An exposed protein surface that mixes aromatic rings with charged groups and polar loops poses a chemical problem: a binder must cover the greasy parts while compensating any polar group it takes away from water. Here that surface belongs to leukocyte cell-derived chemotaxin 2 from Euteleosteomorpha.

Target sequence: MLLWWWWCLSQGRTHQGLDIVCADGSTVYAPFDVVLNGVLTVYGNPSTAQRIINTGINLQGEGLCFKLFYVSPVQTSGLIRKGQKIGTMLPMQRTYPGITSHVHVQMCDKSDPTRYF

Starting minibinder, 86 residues: SRFESADELIEYFSALAEAGKFDDAAFEEFRREVKRLLESDDDDPFSPDIVAIMLKANFSKEQKRELVRLFREYGVDDIFIRALLS

Structure prediction before any mutation:
Amino acid sequence: MLLWWWWCLSQGRTHQGLDIVCADGSTVYAPFDVVLNGVLTVYGNPSTAQRIINTGINLQGEGLCFKLFYVSPVQTSGLIRKGQKIGTMLPMQRTYPGITSHVHVQMCDKSDPTRYF
Amino acid sequence: SRFESADELIEYFSALAEAGKFDDAAFEEFRREVKRLLESDDDDPFSPDIVAIMLKANFSKEQKRELVRLFREYGVDDIFIRALLS
Repeated sequence: MLLWWWWCLSQGRTHQGLDIVCADGSTVYAPFDVVLNGVLTVYGNPSTAQRIINTGINLQGEGLCFKLFYVSPVQTSGLIRKGQKIGTMLPMQRTYPGITSHVHVQMCDKSDPTRYF
Repeated sequence: SRFESADELIEYFSALAEAGKFDDAAFEEFRREVKRLLESDDDDPFSPDIVAIMLKANFSKEQKRELVRLFREYGVDDIFIRALLS
């Protein structure tokens, strides 16, 4: 599956976030208008394998502050309209072979993101 | 717990798995530490690195079943449970 919407069900969640199944290299689209507020790094001291997927993006939209992990964004800042490309899913199978590739979504306040996506 | 953070735990057990030194006593300690992380009120995400250790350690079917039971009890994402059962 190369696309998803929030009604395309998540595969589940941990206490701290939401994991959305996403094939390596898939395009990630905005579920609503978002402002990109800079790139983030996932790992403080990454292994060689972790460096491959060590990028995410800080976002705001619909009154929410949230983060996408394992996504290489198209730009570091600015507005992206609903349905437009945010970025590309990084090649998680190179880092974690045997774990289904996914985007991790986390709210800035670490609340449960499920009801928004 | 002798680990001050999940990163310490991951580093220690990754080294055991890599060296092929993950005996039954190490498994029991690992299971206890993973359970403690899952019980925690901390906001830290469940790390895929913990599952990667499990895959590398080549645990017995019985040990994997114990971990799957633990994961299901605490609502761990099915993508991780499927990785252990594959």

At the start, P48, V51 and L55 in binder helix 3 rest on target Y96, I99 and G98, respectively. In helix 5, I79 meets target T100 and H102, while F80 and A83 meet target I99. The binder's loop residue D77 lies near the like charge of target D19.

All structures and binding outcomes here come from computation, not measurement. Each design is made from and compared with the parent, the best design so far. Residues belong to the binder unless marked as the target's.

## Design 1

What follows from P to A at position 45, L to M at 55, I to E at 79 and A to M at 83?

The design ranks far lower and is dropped. It has no reliable pose, so the cause is uncertain. Placing a carboxylate where I79 lay against target T100 and H102 may be costly, but no single change can be blamed.

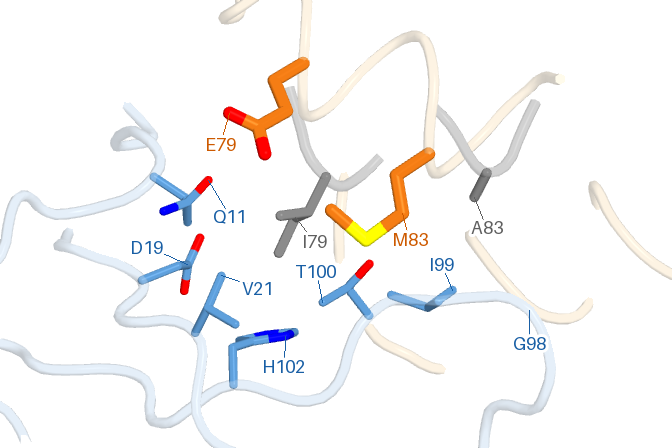
A to M at 83 and I to E at 79 are laid onto the parent's pose, old side chains gray and new orange, with target residues including I99, T100 and H102 in blue. Only one of the repeated predictions is pictured each time, with dashes for its possible hydrogen bonds; the description keeps to bonds found in a majority of the models.

## Design 2

How does the binder fare with D to N at position 44, D to L at 49, A to Y at 52 and I to D at 79?

It is a much poorer predicted binder, with no dependable placement. The helix 3 positions had no steady contacts to lose, while I79, beside target T100 and H102, again becomes an acid. That is suggestive, though not isolated. The parent stays.

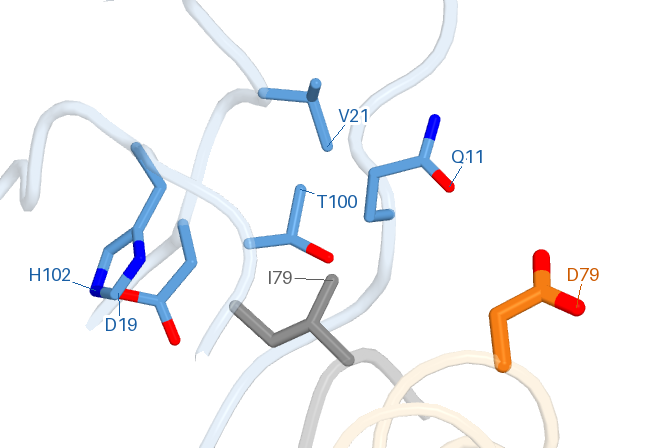
I to D at 79 is overlaid on the parent's pose near target D19, T100 and H102.

## Design 3

What happens with D to P at position 41, P to L at 45, P to I at 48 and K to R at 64?

The modelled interface improves greatly, and this becomes the parent. In helix 3, P45 had no steady partner, whereas L45 lies against target F69 and H104. I48 keeps the proline's contact with target Y96 and adds target Y70 and I99. Larger aliphatic side chains plausibly cover these rings better.

Loop position 41 gains a backbone hydrogen bond to target K110, while position 64 in helix 4 still has no steady contact. The pose shifts, letting D7 hydrogen-bond to the target G44 backbone and D49 to target Y43. Credit belongs to the changes as a group.

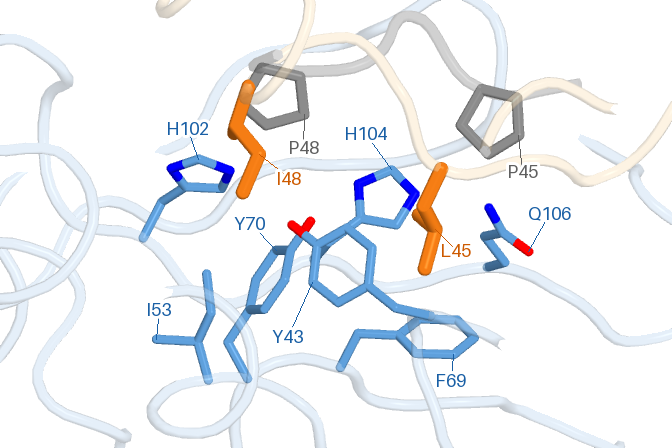
P to I at 48 and P to L at 45 appear with target F69, Y70, H102 and H104.

## Design 4

What comes of A to S at position 15, D to S at 43, L to P at 45 and D to S at 77?

Predicted affinity decreases sharply, and no trustworthy pose emerges. Restoring proline probably sacrifices the leucine's fit on target F69 and H104, although D77, which lay along target G12, R13, T14 and D19, is also gone.

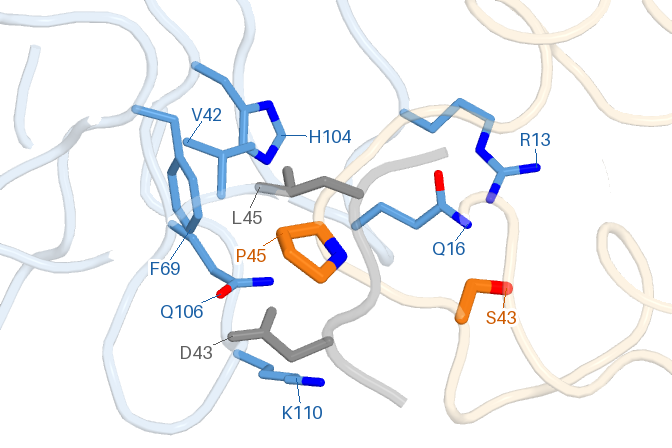
L to P at 45 and D to S at 43 are shown with target Q16, F69 and H104.

## Design 5

What does D to E at position 43 do alone?

The design ranks lower. This helix 3 acid grazed target Q16, Q106 and K110, and now grazes target H15 and Q16. D44 gains a hydrogen bond to target Q106, but those from D7 to target G44 and D49 to target Y43 disappear. The longer side chain may disturb how the binder sits.

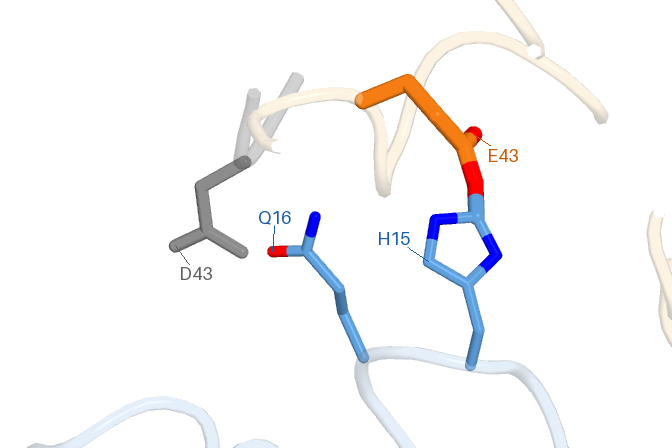
D to E at 43 appears beside target H15 and Q16, with the parent laid onto the new pose.

## Design 6

Where do E to F at position 11, D to S at 43, L to M at 45 and G to Q at 75 leave the design?

It ranks far below the parent and cannot be placed reliably. Flexible methionine may fit target F69 and H104 less well, and glutamine may distort the loop where G75 hydrogen-bonded to the target H15 backbone. Both are conjectures.

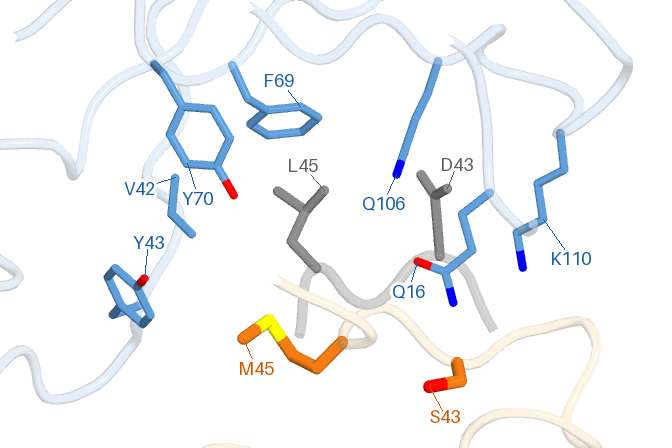
L to M at 45 and D to S at 43 are set on the parent's pose near target Q16, F69 and Y70.

## Design 7

How does E to N at position 11, in helix 1, turn out?

The change is computed to be unfavorable. Either side chain only brushes target N45. Elsewhere, F80 gains contact with target D19 and G75 loses its backbone bond to target H15. The local contacts do not explain the decline.

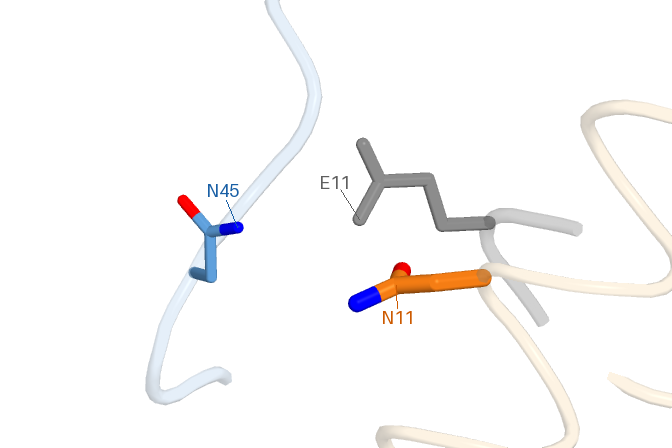
E to N at 11 is shown beside target N45.

## Design 8

What is the effect of D to P at position 44?

The modelled interface deteriorates. The aspartate hardly reached target Q16, whereas proline rests on target Q16 and Q106, and the bond from G75 to target H15 is lost. Proline's rigid ring may constrain this early part of helix 3 enough to outweigh the closer contact.

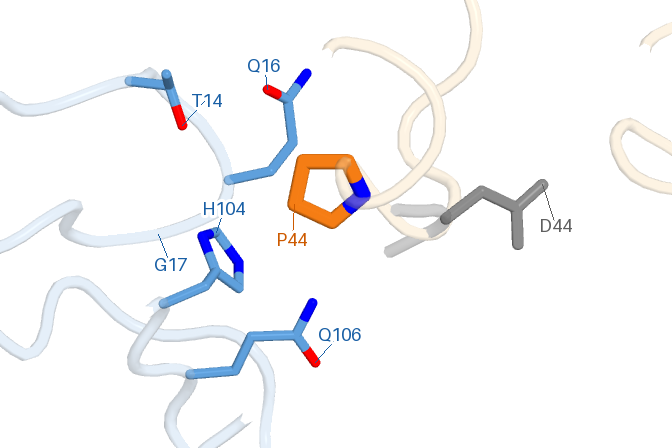
D to P at 44 appears near target Q16 and Q106, with the parent laid onto the new pose.

## Design 9

What results from D to L at position 7, E to V at 11, A to V at 52 and F to M at 80?

The result is a far poorer predicted binder without a credible pose. Leucine cannot replace the hydrogen bond from D7 to target G44, valine may crowd target Y96, and methionine removes a ring from target I99 and H102. Any of these could contribute.

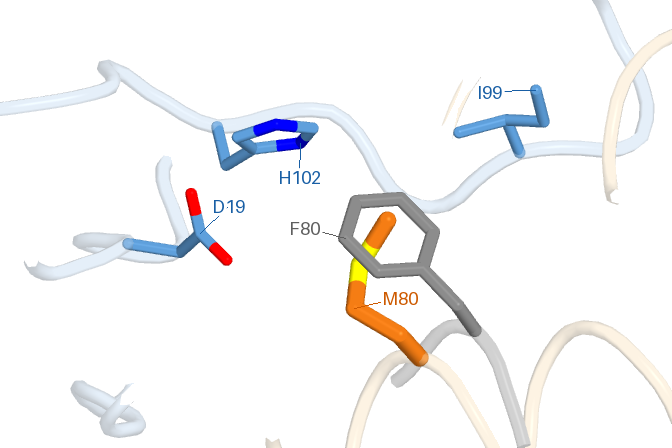
F to M at 80 is overlaid on the parent's pose with target D19, I99 and H102.

## Design 10

How does Y to F at position 74 compare with the parent?

It ranks about the same and is not kept. Both rings, in helix 4, only skim target H15, so the hydroxyl seems dispensable. A new salt bridge between D44 and target K110 brings no evident net gain.

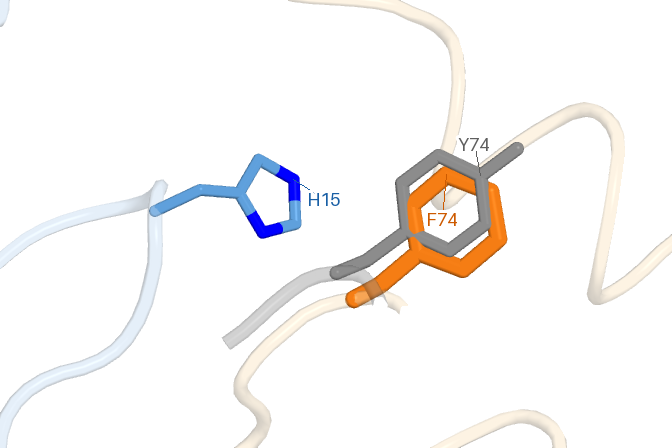
Y to F at 74 is shown beside target H15.

## Design 11

What do D to F at position 7, D to E at 43, L to D at 45 and F to M at 80 produce?

Predicted affinity decreases greatly, leaving the pose unresolved. Aspartate seems ill suited to replacing leucine against target F69, and phenylalanine cannot offer target G44 a side-chain hydrogen bond. The change at 43 is also unfavorable alone.

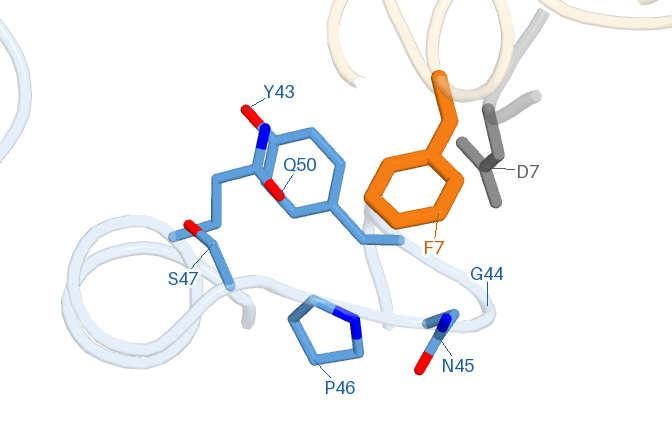
D to F at 7 is set on the parent's pose near target Y43, G44 and N45.

## Design 12

What does an extra carbon do in V to I at position 51?

The design ranks much lower. Both residues sit on target I99 from helix 3. Despite some new contacts, L55 leaves target G98, and hydrogen bonds from D49 to target Q50 and G75 to target H15 vanish. Valine may already fill the space, so that extra bulk displaces its neighbors.

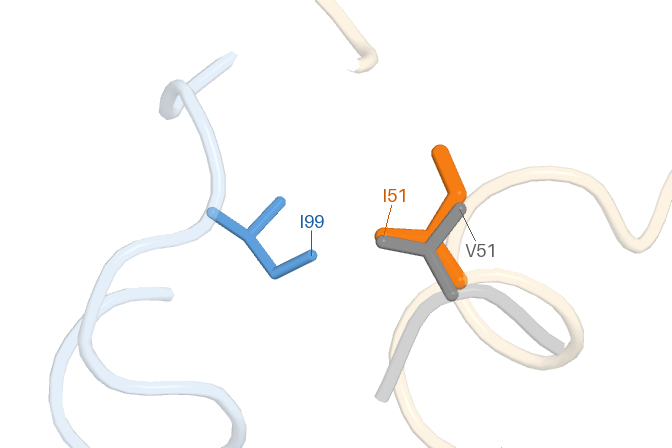
V to I at 51 appears with target I99.

## Design 13

What about L to I at position 45, I to G at 48, Y to F at 74 and F to L at 80?

Together they are computed to be strongly unfavorable, and no convincing pose is found. Glycine removes the side chain that covered target Y70, Y96 and I99 and may loosen helix 3. It is a likely contributor, though positions 45 and 80 change shape too.

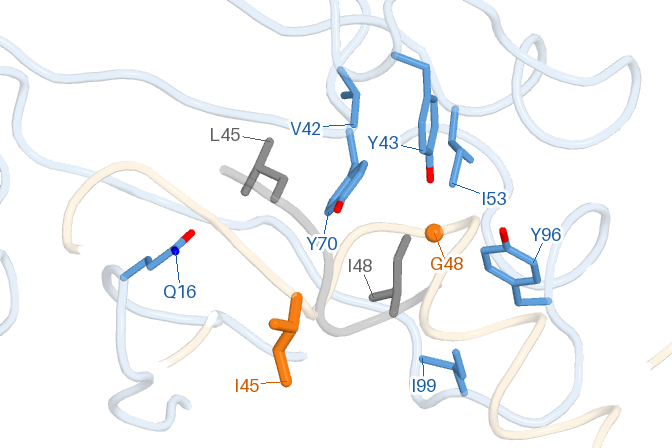
I to G at 48 and L to I at 45 are laid onto the parent's pose near target Y70, Y96 and I99.

## Design 14

How does the binder respond to G to Y at position 75?

The modelled interface deteriorates markedly. Glycine bonded backbone to backbone with target H15, whereas tyrosine merely brushes target R13 and T14. F46 reaches target F69, but L45 leaves target F69 and H104. A bulky residue in this loop appears to unseat helix 3.

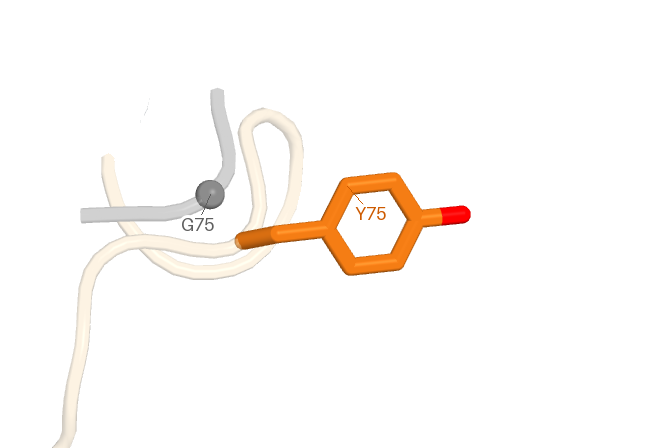
G to Y at 75 is shown with no target residue near enough to draw.

## Design 15

What follows from D to A at position 44?

Predicted affinity increases, and this design becomes the parent. Alanine settles against target Q16, which aspartate only grazed. P41 now lies against target Q16 and K110, and D7 against target Y43. Some contacts go, including L55 with target G98 and the bond from G75 to target H15, so neither seems essential.

Proline also removes the charge here yet ranks lower, suggesting that alanine's small size or its ease in a helix matters.

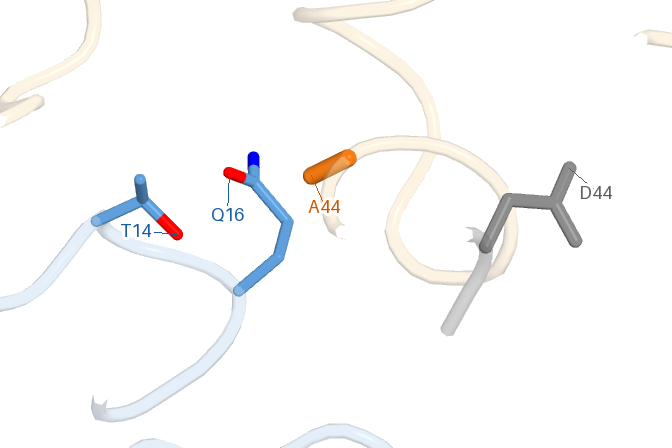
D to A at 44 appears near target T14 and Q16, with the previous parent laid onto the new pose.

## Design 16

What happens with D to L at position 77?

The design is a much poorer predicted binder. The loop aspartate touched target G12, while leucine meets target R13 and D19. I79 loses its backbone bond to target T100, and F80 moves from target G12 and D19 to target I99. A greasy group may suit those charged neighbors poorly and displace helix 5.

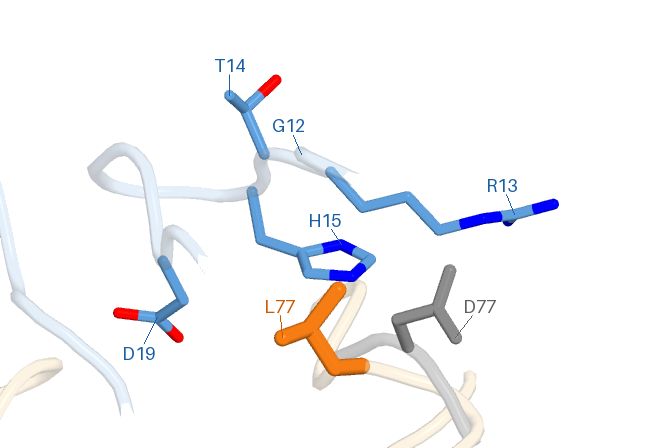
D to L at 77 is shown with target G12, R13 and D19.

## Design 17

How do E to Q at position 11, A to S at 44, D to F at 49 and V to Y at 76 fare?

The combination ranks far lower, with no reliable placement. In the parent, D49 hydrogen-bonds to target Y43, Q50 and Y96. Phenylalanine cannot sustain that network, a plausible cause that this design does not isolate.

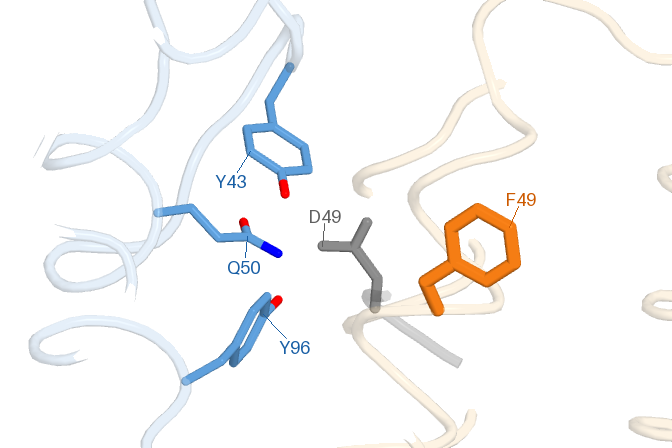
D to F at 49 is overlaid on the parent's pose among target Y43, Q50 and Y96.

## Design 18

What comes of L to H at position 45, F to R at 46, G to E at 75 and V to I at 76?

Predicted affinity decreases steeply. H45 retains the leucine's contacts and adds a hydrogen bond to the target V42 backbone. R46 keeps target Y43 but loses target V42, and positions 75 and 76 remain peripheral. I79 also loses its bond to target T100. Burying more polar groups at 45 and 46 may cost more than the new bond repays.

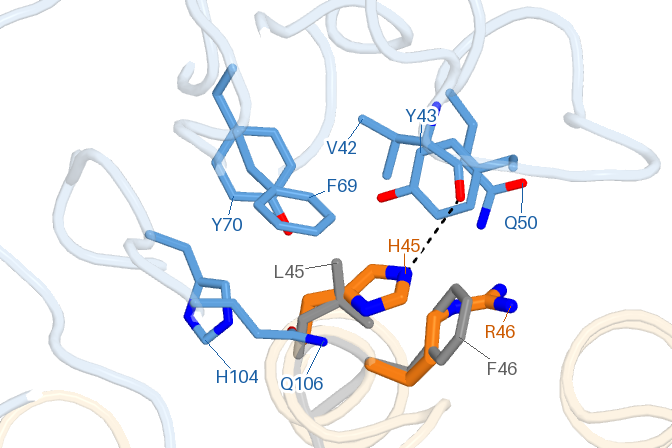
L to H at 45 and F to R at 46 appear with target V42, Y43, F69 and H104.

## Design 19

What is the effect of E to R at position 39, in helix 2?

Predicted affinity is essentially unchanged, and the parent stays. A glancing contact with target Q16 becomes a backbone hydrogen bond, and the side chain's charge appears to matter little.

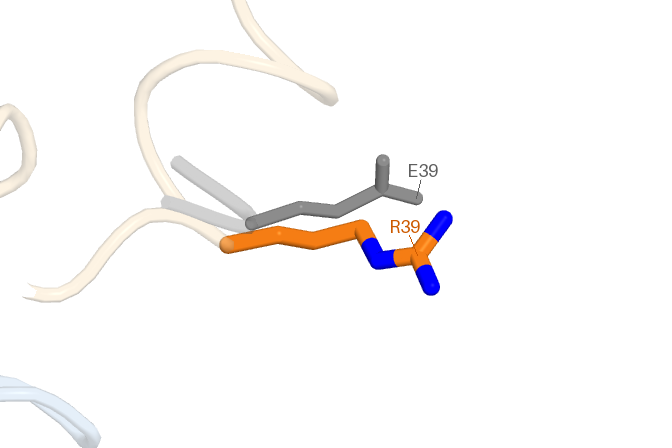
E to R at 39 is shown with no target residue within drawing range.

## What this target wants

The best overall is design 15, a far better predicted binder than the start, with a confidently modelled interface. It carries D to P at position 41, D to A at 44, P to L at 45, P to I at 48 and K to R at 64.

Final sequence: SRFESADELIEYFSALAEAGKFDDAAFEEFRREVKRLLESPDDALFSIDIVAIMLKANFSKEQRRELVRLFREYGVDDIFIRALLS

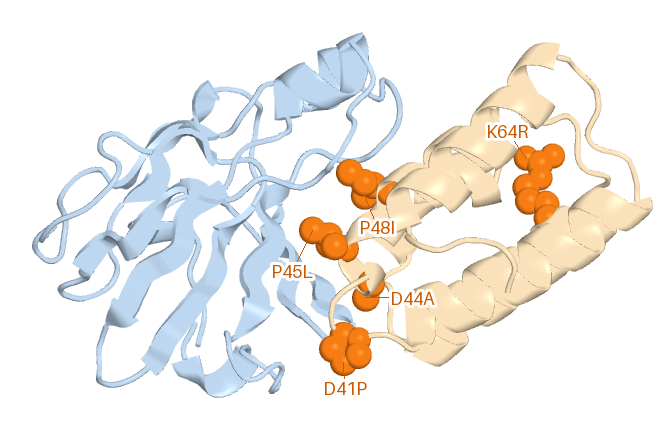
The final complex has the target in pale blue and the binder in pale orange, with side chains that differ from the start as orange spheres.

The predictions favor an interface carried by helix 3, with aliphatic side chains on the target's rings: L45 on target F69 and H104, and I48 among target Y70, M92, Y96, I99 and H102. Aromatic F46 covers target V42 and Y43. Compact residues fit alongside, with alanine at 44 against target Q16 and valine at 51 against target I99.

Around this core, the favored model uses short acids. D49 bonds to target Y43, Q50 and Y96, D7 bonds to the backbone of target G44 and N45, and D42 forms a salt bridge with target K110. Helix 5 adds hydrophobic I79 on target T100 and F80 on target V21 and H102. Many of these roles are read from the model and not tested singly.

The predictions disfavor extra bulk at 43, 51 and 75, proline at 44, leucine at 77 and asparagine at 11. With less certainty, because the changes come in groups, they also disfavor polar residues at 45, acids at 79 and hydrophobic replacements for D7 or D49.